# Antibody Fv design against a Nonomuraea acyl carrier protein

Target, acyl carrier protein from Nonomuraea (residues written without a prefix): MRDADPADVDRHVTDIWNTVLAVGPGEADATFGELGGTALAALRMAAQIEDRLGVAIAPVTLLHDGTLGALLGRVRAEHAGRCGP

Starting Fv (heavy chain H: and light chain L:, each numbered sequentially): VH: EVQLQQSGAELVRAGSSVKMSCKASGYTFTDYNINWVKQRPGQGLEWIGYINPKKLRIKYNEKFKGKTTLTVDKSSSTAYMQLRSLTSEDSAVYFCARDGYVGTLAYIAYWGQGTTLTVSS VL: DIQMTQTTSSLSASLGDRVTISCRASQDVGLFLNWYQQKPDGTVKLLIYYADKLHSGVPSRFSGSGSGTDYSLTISNLEQEDIATYFCQQRFEPPITFGGGTKLEIK

Computed backbone of the complex, before any changes:
Amino acid sequence: MRDADPADVDRHVTDIWNTVLAVGPGEADATFGELGGTALAALRMAAQIEDRLGVAIAPVTLLHDGTLGALLGRVRAEHAGRCGP
Amino acid sequence: EVQLQQSGAELVRAGSSVKMSCKASGYTFTDYNINWVKQRPGQGLEWIGYINPKKLRIKYNEKFKGKTTLTVDKSSSTAYMQLRSLTSEDSAVYFCARDGYVGTLAYIAYWGQGTTLTVSS
Amino acid sequence: DIQMTQTTSSLSASLGDRVTISCRASQDVGLFLNWYQQKPDGTVKLLIYYADKLHSGVPSRFSGSGSGTDYSLTISNLEQEDIATYFCQQRFEPPITFGGGTKLEIK
Repeated sequence: MRDADPADVDRHVTDIWNTVLAVGPGEADATFGELGGTALAALRMAAQIEDRLGVAIAPVTLLHDGTLGALLGRVRAEHAGRCGP
Repeated sequence: EVQLQQSGAELVRAGSSVKMSCKASGYTFTDYNINWVKQRPGQGLEWIGYINPKKLRIKYNEKFKGKTTLTVDKSSSTAYMQLRSLTSEDSAVYFCARDGYVGTLAYIAYWGQGTTLTVSS
Repeated sequence: DIQMTQTTSSLSASLGDRVTISCRASQDVGLFLNWYQQKPDGTVKLLIYYADKLHSGVPSRFSGSGSGTDYSLTISNLEQEDIATYFCQQRFEPPITFGGGTKLEIK
């Protein structure tokens, strides 16, 4: 079972979000769709999240045009459910 | 130095509209978002929205959609907020405030002095 | 919407005291937590951004701490000029929301 410190979860997800969507200065508040997110981007993000954190996120959830904050909340919840004390 | 100079106090009748201004200096106007924040007397701060002057991307707090219009004039480095259909609930101090950035993250960094709006019946 | 709660609405302390102001978020806002000072004349200034980073020109007696849902602003060696209302604010997820404020008075 792969464990990551909670600060690592946020850092990895934020890095993946910024890189895949080519987020510009001060644009972290924008939604997936506002940043030009595509189905391919959603697939790439889901794959990278699973690779770095061992968390499976269905790519279609990213197409619901959420924010970085919404994605962080979802990944945190899934990560916590996979790892016990 | 970053400065945001807001227009003077307004006394307006209920049902009318008002447009207030926020003149920026000390930086490249188009590089940063301008936020607007409401504060009723003796109360907390309420975010209205922001405008990106370069891309003209506007984000509104849903509570203020329909009430407010955010615009900019790049040539004068001035941001504007229009409030429509004024009621006594709109009487407040309104701040403009410029974002600061760390990478892709934004935080409200520099504030104007505020514009007091009083709506009379 | 993420609710920001400052349960202490007002607080009195003596000059030179160490004061801690608390803020709770309705969900984990990570490092996207800022602190603002509003002076009695109404002027607002940023103190702390990104939970614990001191904004340029802010005295080092101010510090921020916390994570998850619980955050604190600490003022060491309280000075007369620190009479103000202090607001926490999250920018984790729109809309941007502020705490109700904590008014600090010198007794």

All structures and binding effects described here were computed, not measured.

Variant 1. L:G30Y was strongly disfavored by the calculation. The CDR-L1 glycine had lain at the edge of contact with target D10 and R76, and with tyrosine the complex could not be modelled reliably. There may be too little room for a ring here.

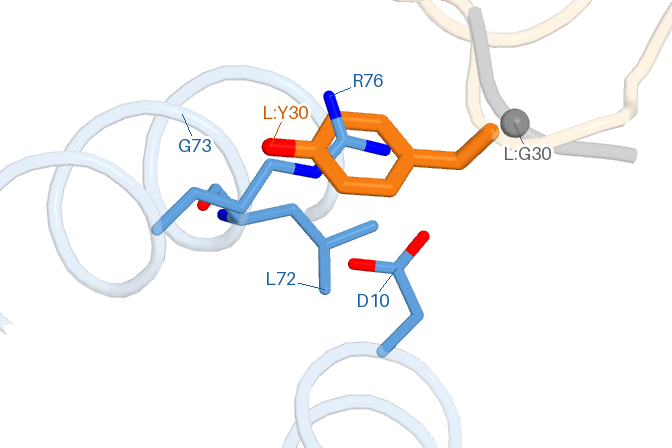
L:G30Y laid onto the earlier pose near D10, L72, G73 and R76, with the old side chain gray, the new one orange and target residues blue. Each close-up shows one of several predicted models, with close polar atoms joined by dashes; the discussion ignores those that don't recur across predictions.

Variant 2. H:A106L was predicted to weaken binding greatly. The alanine, in CDR-H3, had rested against G26 in a target loop, whereas the leucine variant gave no dependable binding geometry. A larger side chain probably obstructed this close approach.

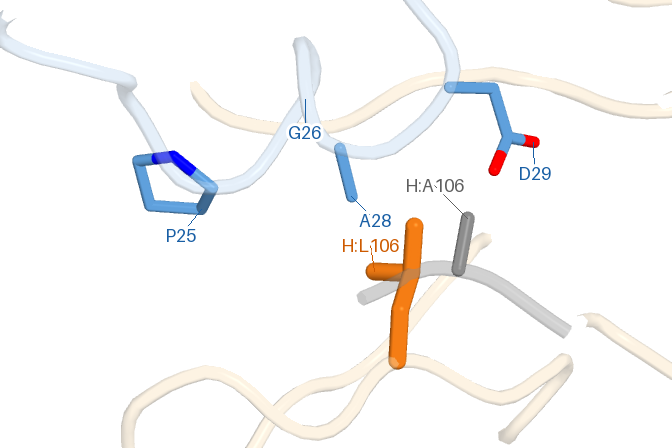
H:A106L with target P25, G26, A28 and D29.

Variant 3. H:G103R + H:L105P + L:L31Y was predicted to improve binding and became the parent sequence. In CDR-H3, H:G103 had made a backbone hydrogen bond with G26. The arginine instead lay against N18 and bonded to the backbones of N18 and V23, which suits a long hydrogen-bond donor. Position H:105 remained peripheral, moving from G26 and A28 toward T14. In CDR-L1, tyrosine reached D10 and R11, where leucine had made no lasting contact.

The pose also shifted. H:D31 and H:N33 engaged G26 and H:Y50 bonded to the A28 backbone, while H:R57 lost its salt bridge to E27 and H:Y101 left P25 and G26. This variant alone could not apportion the gain among its substitutions.

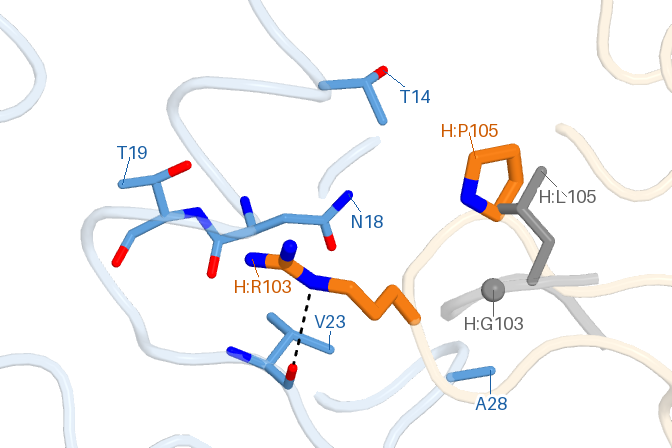
H:G103R and H:L105P with target T14, N18, T19, V23 and A28.

Variant 4. With H:D31N + H:R103G + H:T104G, predicted binding was weaker. The CDR-H1 asparagine kept the backbone bond to G26 but not the aspartate's contact with P25. Both CDR-H3 glycines only grazed N18, giving up the hydrogen bonds of H:R103 and H:T104. New contacts from H:Y32 and H:Y101 to the target loop apparently did not compensate.

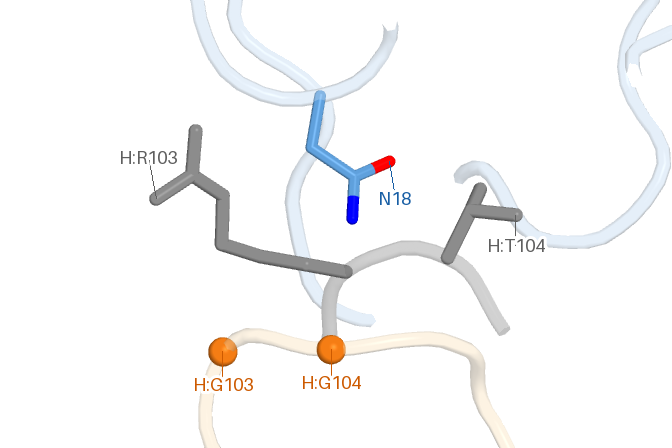
H:T104G and H:R103G beside target N18, with the old binder laid onto the new pose.

Variant 5. L:D28F was predicted to be harmful. This CDR-L1 aspartate had met R76 through a salt bridge, a hydrogen bond from its own backbone and close packing, although it also sat near the like-charged D10. Phenylalanine retained only the packing, suggesting that a large nonpolar ring fits poorly between these charged residues.

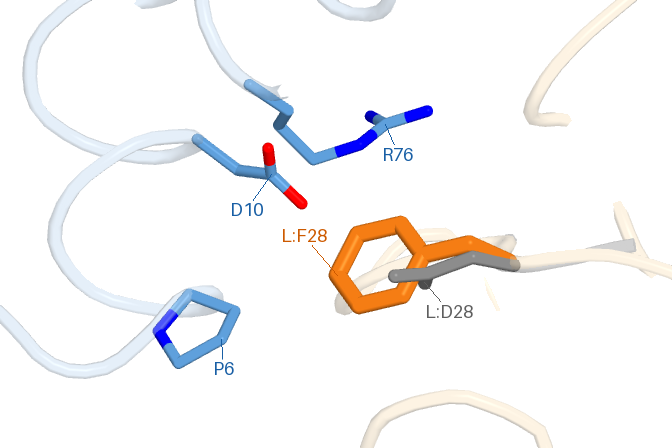
L:D28F with target P6, D10 and R76.

Variant 6. H:N33Y was predicted to impair binding severely. The CDR-H1 asparagine had lain against G26, and no trustworthy complex emerged with tyrosine. As at H:106, added bulk probably crowded the target loop.

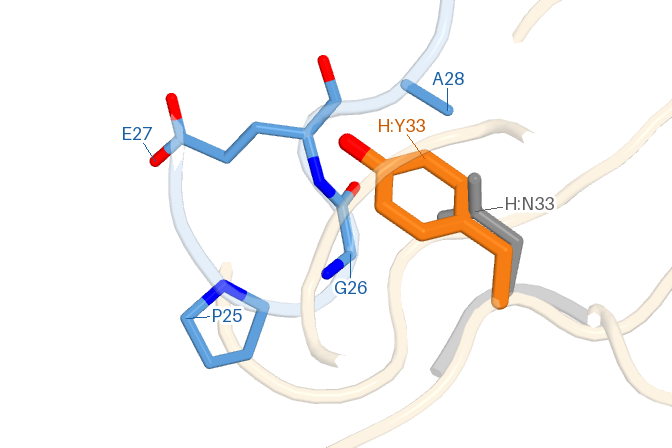
H:N33Y laid onto the earlier pose near target P25, G26, E27 and A28.

Variant 7. L:D28N was predicted to be harmless, with no real gain, and was not kept. Asparagine preserved the backbone bond and packing with R76. Losing the salt bridge may have been offset by removing the repulsion from D10, so a small polar residue seemed sufficient.

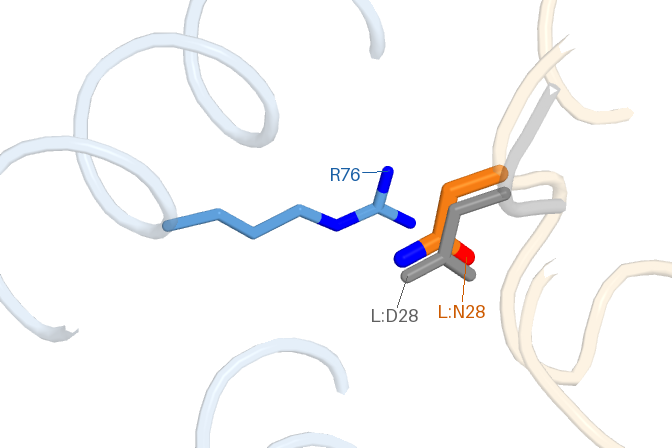
L:D28N beside target R76.

Variant 8. H:K54R left predicted binding about the same, and the parent sequence stood. Both long, positive side chains only brushed P25 from CDR-H2. A new backbone bond between H:V102 and G26 brought no evident benefit.

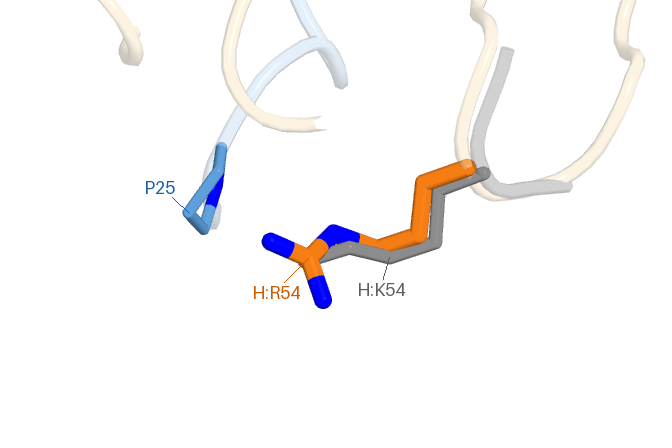
H:K54R beside target P25.

Variant 9. The calculation disfavored H:R103G + H:T104A + L:Y31S. Alanine kept the backbone bond from H:104 to N18, but glycine lost the arginine's bonds to N18 and V23, and serine fell short of D10 and R11. H:Y50 also lost its bond to A28, and L:F32 left L72. Shortening H:103 and L:31 plausibly mattered, though neither effect was isolated.

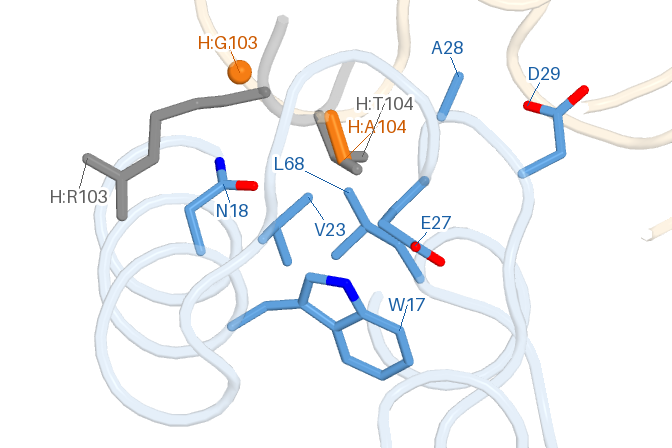
H:T104A and H:R103G with target W17, N18, V23, E27, A28, D29 and L68.

Variant 10. L:D28K was predicted to weaken binding. Only the backbone bond to R76 survived, and H:R103 lost its bond to N18. Since neutral asparagine had been tolerated, the likelier problem was a long, positive side chain that no longer fitted against the positive R76.

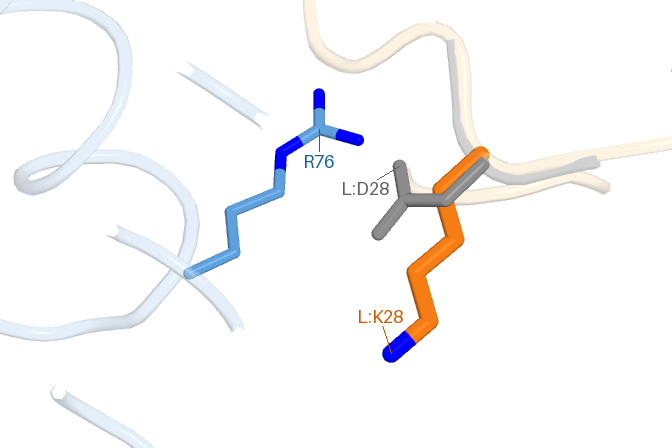
L:D28K beside target R76.

Variant 11. Predicted binding was weaker with L:F32Y. The CDR-L1 phenylalanine had rested on L72. Tyrosine kept that contact, reached D10 and L68, and hydrogen-bonded to T14. These added contacts do not explain the loss, although burying a hydroxyl beside leucines may have been costly.

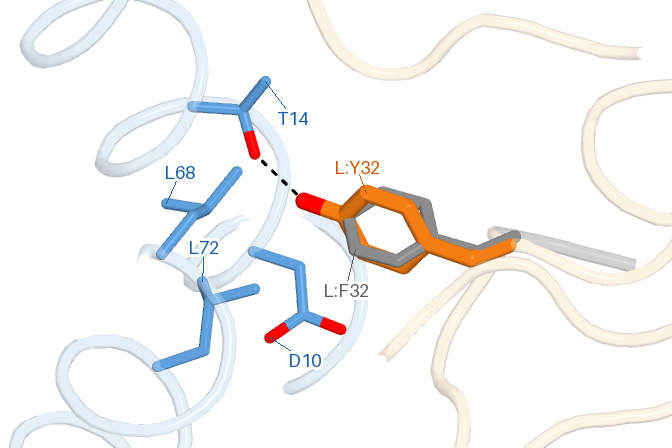
L:F32Y with target D10, T14, L68 and L72.

Variant 12. L:F32L was predicted to be very harmful. Leucine scarcely reached L72, H:N33 and H:R57 lost contacts with G26 and E34, and L:K53 came near the like-charged R11. Taken with the tyrosine result, this suggested that the site needs the reach of an aromatic ring without a polar tip.

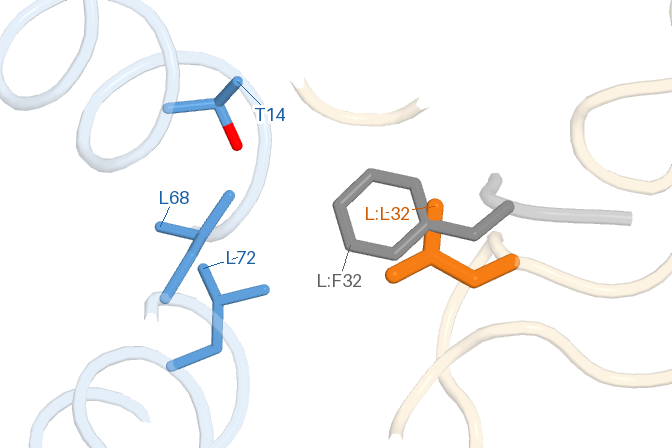
L:F32L with target T14, L68 and L72.

Variant 13. H:T104F was predicted to impair binding. Phenylalanine kept the threonine's backbone bond to N18 and added contacts with W17, V23, E27 through A30, and L68. The contacts alone do not account for the result. The ring may have been wedged into a space too tight for it.

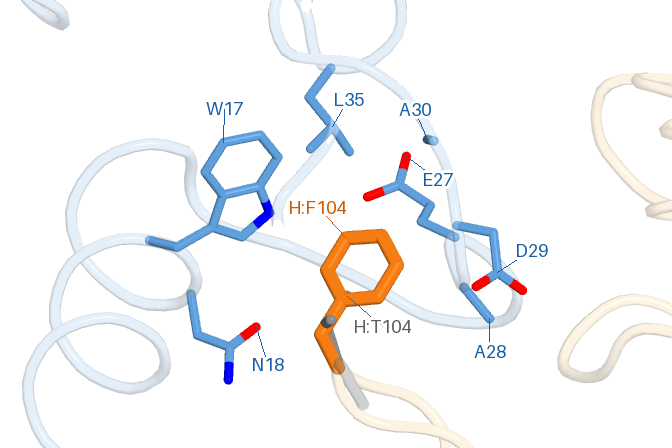
H:T104F with target W17, N18, E27, A28, D29, A30 and L35.

Variant 14. L:F92R was disfavored by the calculation. In CDR-L3, phenylalanine had covered G69, L72 and R76. Arginine still touched G69 and L72 and bonded to the G69 backbone, but it brought a positive charge close to R76, and L:D28 lost its backbone bond to that residue. Charge repulsion was a likely cause.

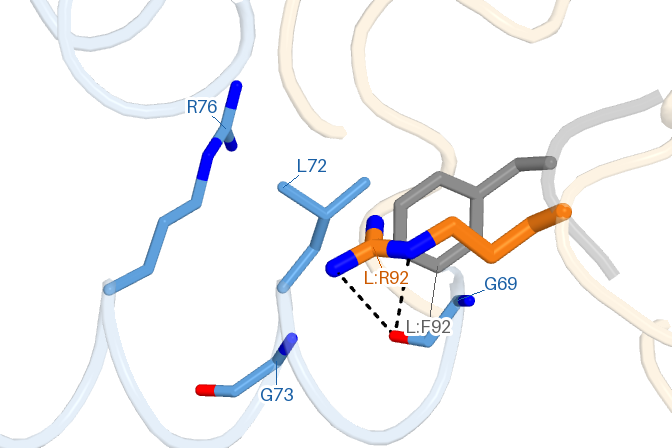
L:F92R with target G69, L72, G73 and R76.

Variant 15. L:F92L was predicted to strengthen binding and was carried into the parent sequence. Leucine kept only the G69 contact, but L:E93 gained a hydrogen bond to T67, L:P94 met D29, and H:N33 bonded to the G26 backbone. A smaller, uncharged side chain may have let CDR-L3 settle closer to the target.

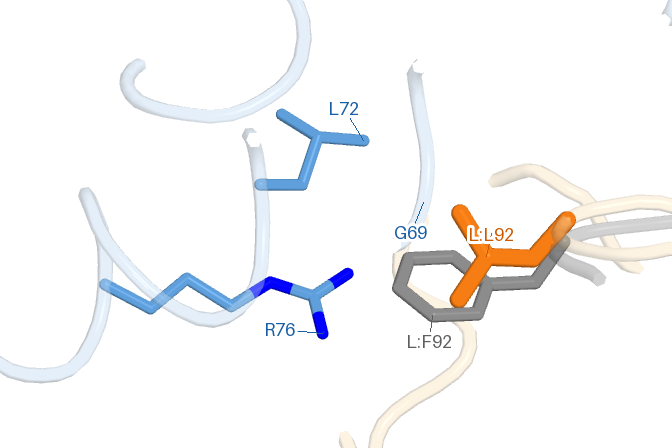
L:F92L with target G69, L72 and R76.

Variant 16. The reversion L:Y31L was predicted to weaken binding. Leucine made only marginal contact with D10 and R11, and neighboring L:F32 lost a contact with L68. This isolated one part of variant 3 and supported a contribution from the tyrosine, probably because its ring reaches across that stretch of helix.

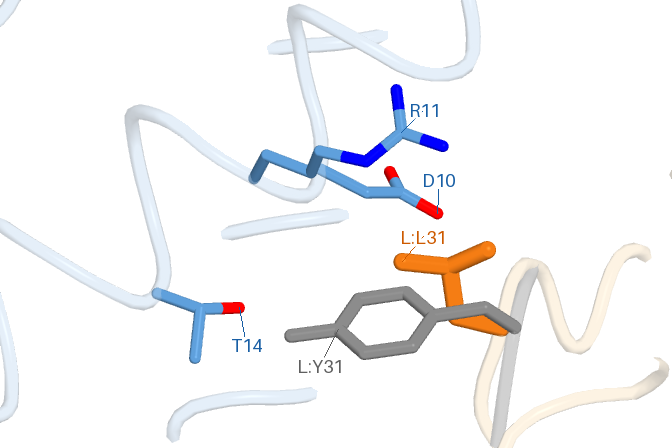
L:Y31L with target D10, R11 and T14.

Variant 17. H:K54G was favored by the calculation and joined the parent sequence. Glycine gave up the lysine's faint contact with P25, while H:K55 settled against E27, H:Y101 regained P25, and H:N33 lost its bond to G26. As arginine had made no difference, the benefit may have come from removing a long, charged side chain or from glycine's backbone freedom in CDR-H2.

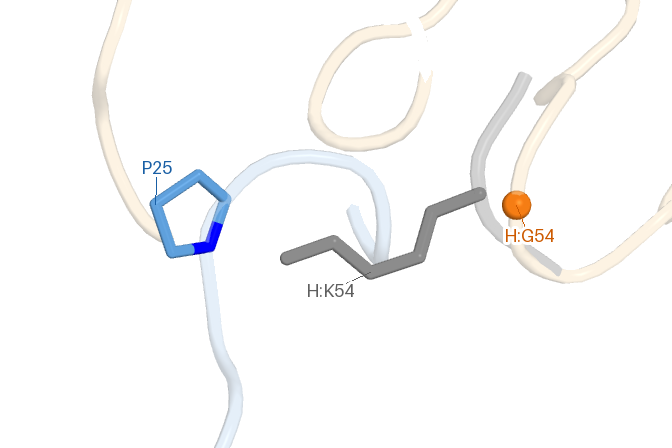
H:K54G beside target P25.

Variant 18. With H:N52S + H:T104I + L:E93D, predicted binding was much weaker. Serine preserved the CDR-H2 asparagine's bond to the G26 backbone. Isoleucine touched T14 but lost the threonine's N18 bond and L68 contact, and the shorter aspartate no longer bonded to T67. H:Y50 and H:R57 also lost bonds to D29 and E34. These losses probably outweighed new contacts near G26, but no single substitution could be blamed.

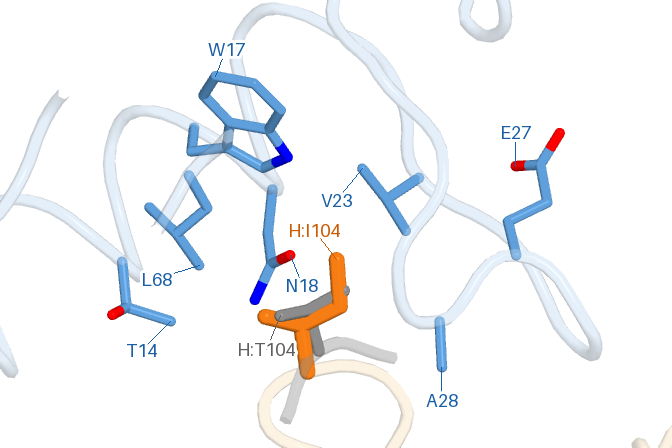
H:T104I with target T14, W17, N18, V23, E27, A28 and L68.

The best design overall was variant 17, carrying H:K54G + H:G103R + H:L105P + L:L31Y + L:F92L. Its predicted binding was much stronger than that of the starting Fv, and its interface was modelled with confidence.

Final sequence: VH: EVQLQQSGAELVRAGSSVKMSCKASGYTFTDYNINWVKQRPGQGLEWIGYINPGKLRIKYNEKFKGKTTLTVDKSSSTAYMQLRSLTSEDSAVYFCARDGYVRTPAYIAYWGQGTTLTVSS VL: DIQMTQTTSSLSASLGDRVTISCRASQDVGYFLNWYQQKPDGTVKLLIYYADKLHSGVPSRFSGSGSGTDYSLTISNLEQEDIATYFCQQRLEPPITFGGGTKLEIK

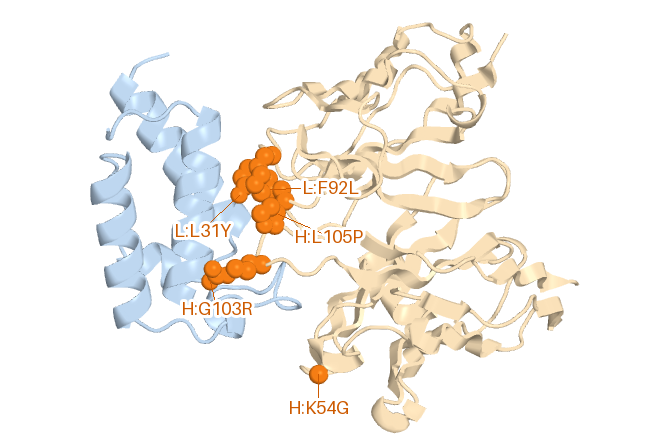
The final complex, with the target pale blue, the binder pale orange and side chains that differ from the start as orange spheres.

For this target, the predictions favor a close, uncrowded fit around the V23–A30 loop. H:N33, H:Y50, H:N52, H:K55 and H:Y101 lined that loop, with glycine preferred at H:54. Basic residues met the target's acids, L:R91 pairing with D29 and H:K59 with E34, though neither was varied. At N18 and V23, the models favor a long hydrogen-bond donor at H:103, a role tested only in combinations, and threonine at H:104.

On the target's helices, the predictions favor tyrosine at L:31 over D10 and R11, phenylalanine at L:32 against L68 and L72, and leucine at L:92 against G69, next to the bond from L:E93 to T67. Beside R76, L:28 is best kept small and polar, as aspartate or asparagine.

The calculations argue against positive charge near R76, either a hydroxyl or a smaller side chain at L:32, and added bulk at H:33, H:104, L:28 and, in the starting pose, H:106 and L:30. More contacts did not reliably mean stronger predicted binding, and two of the favored substitutions made a side chain smaller.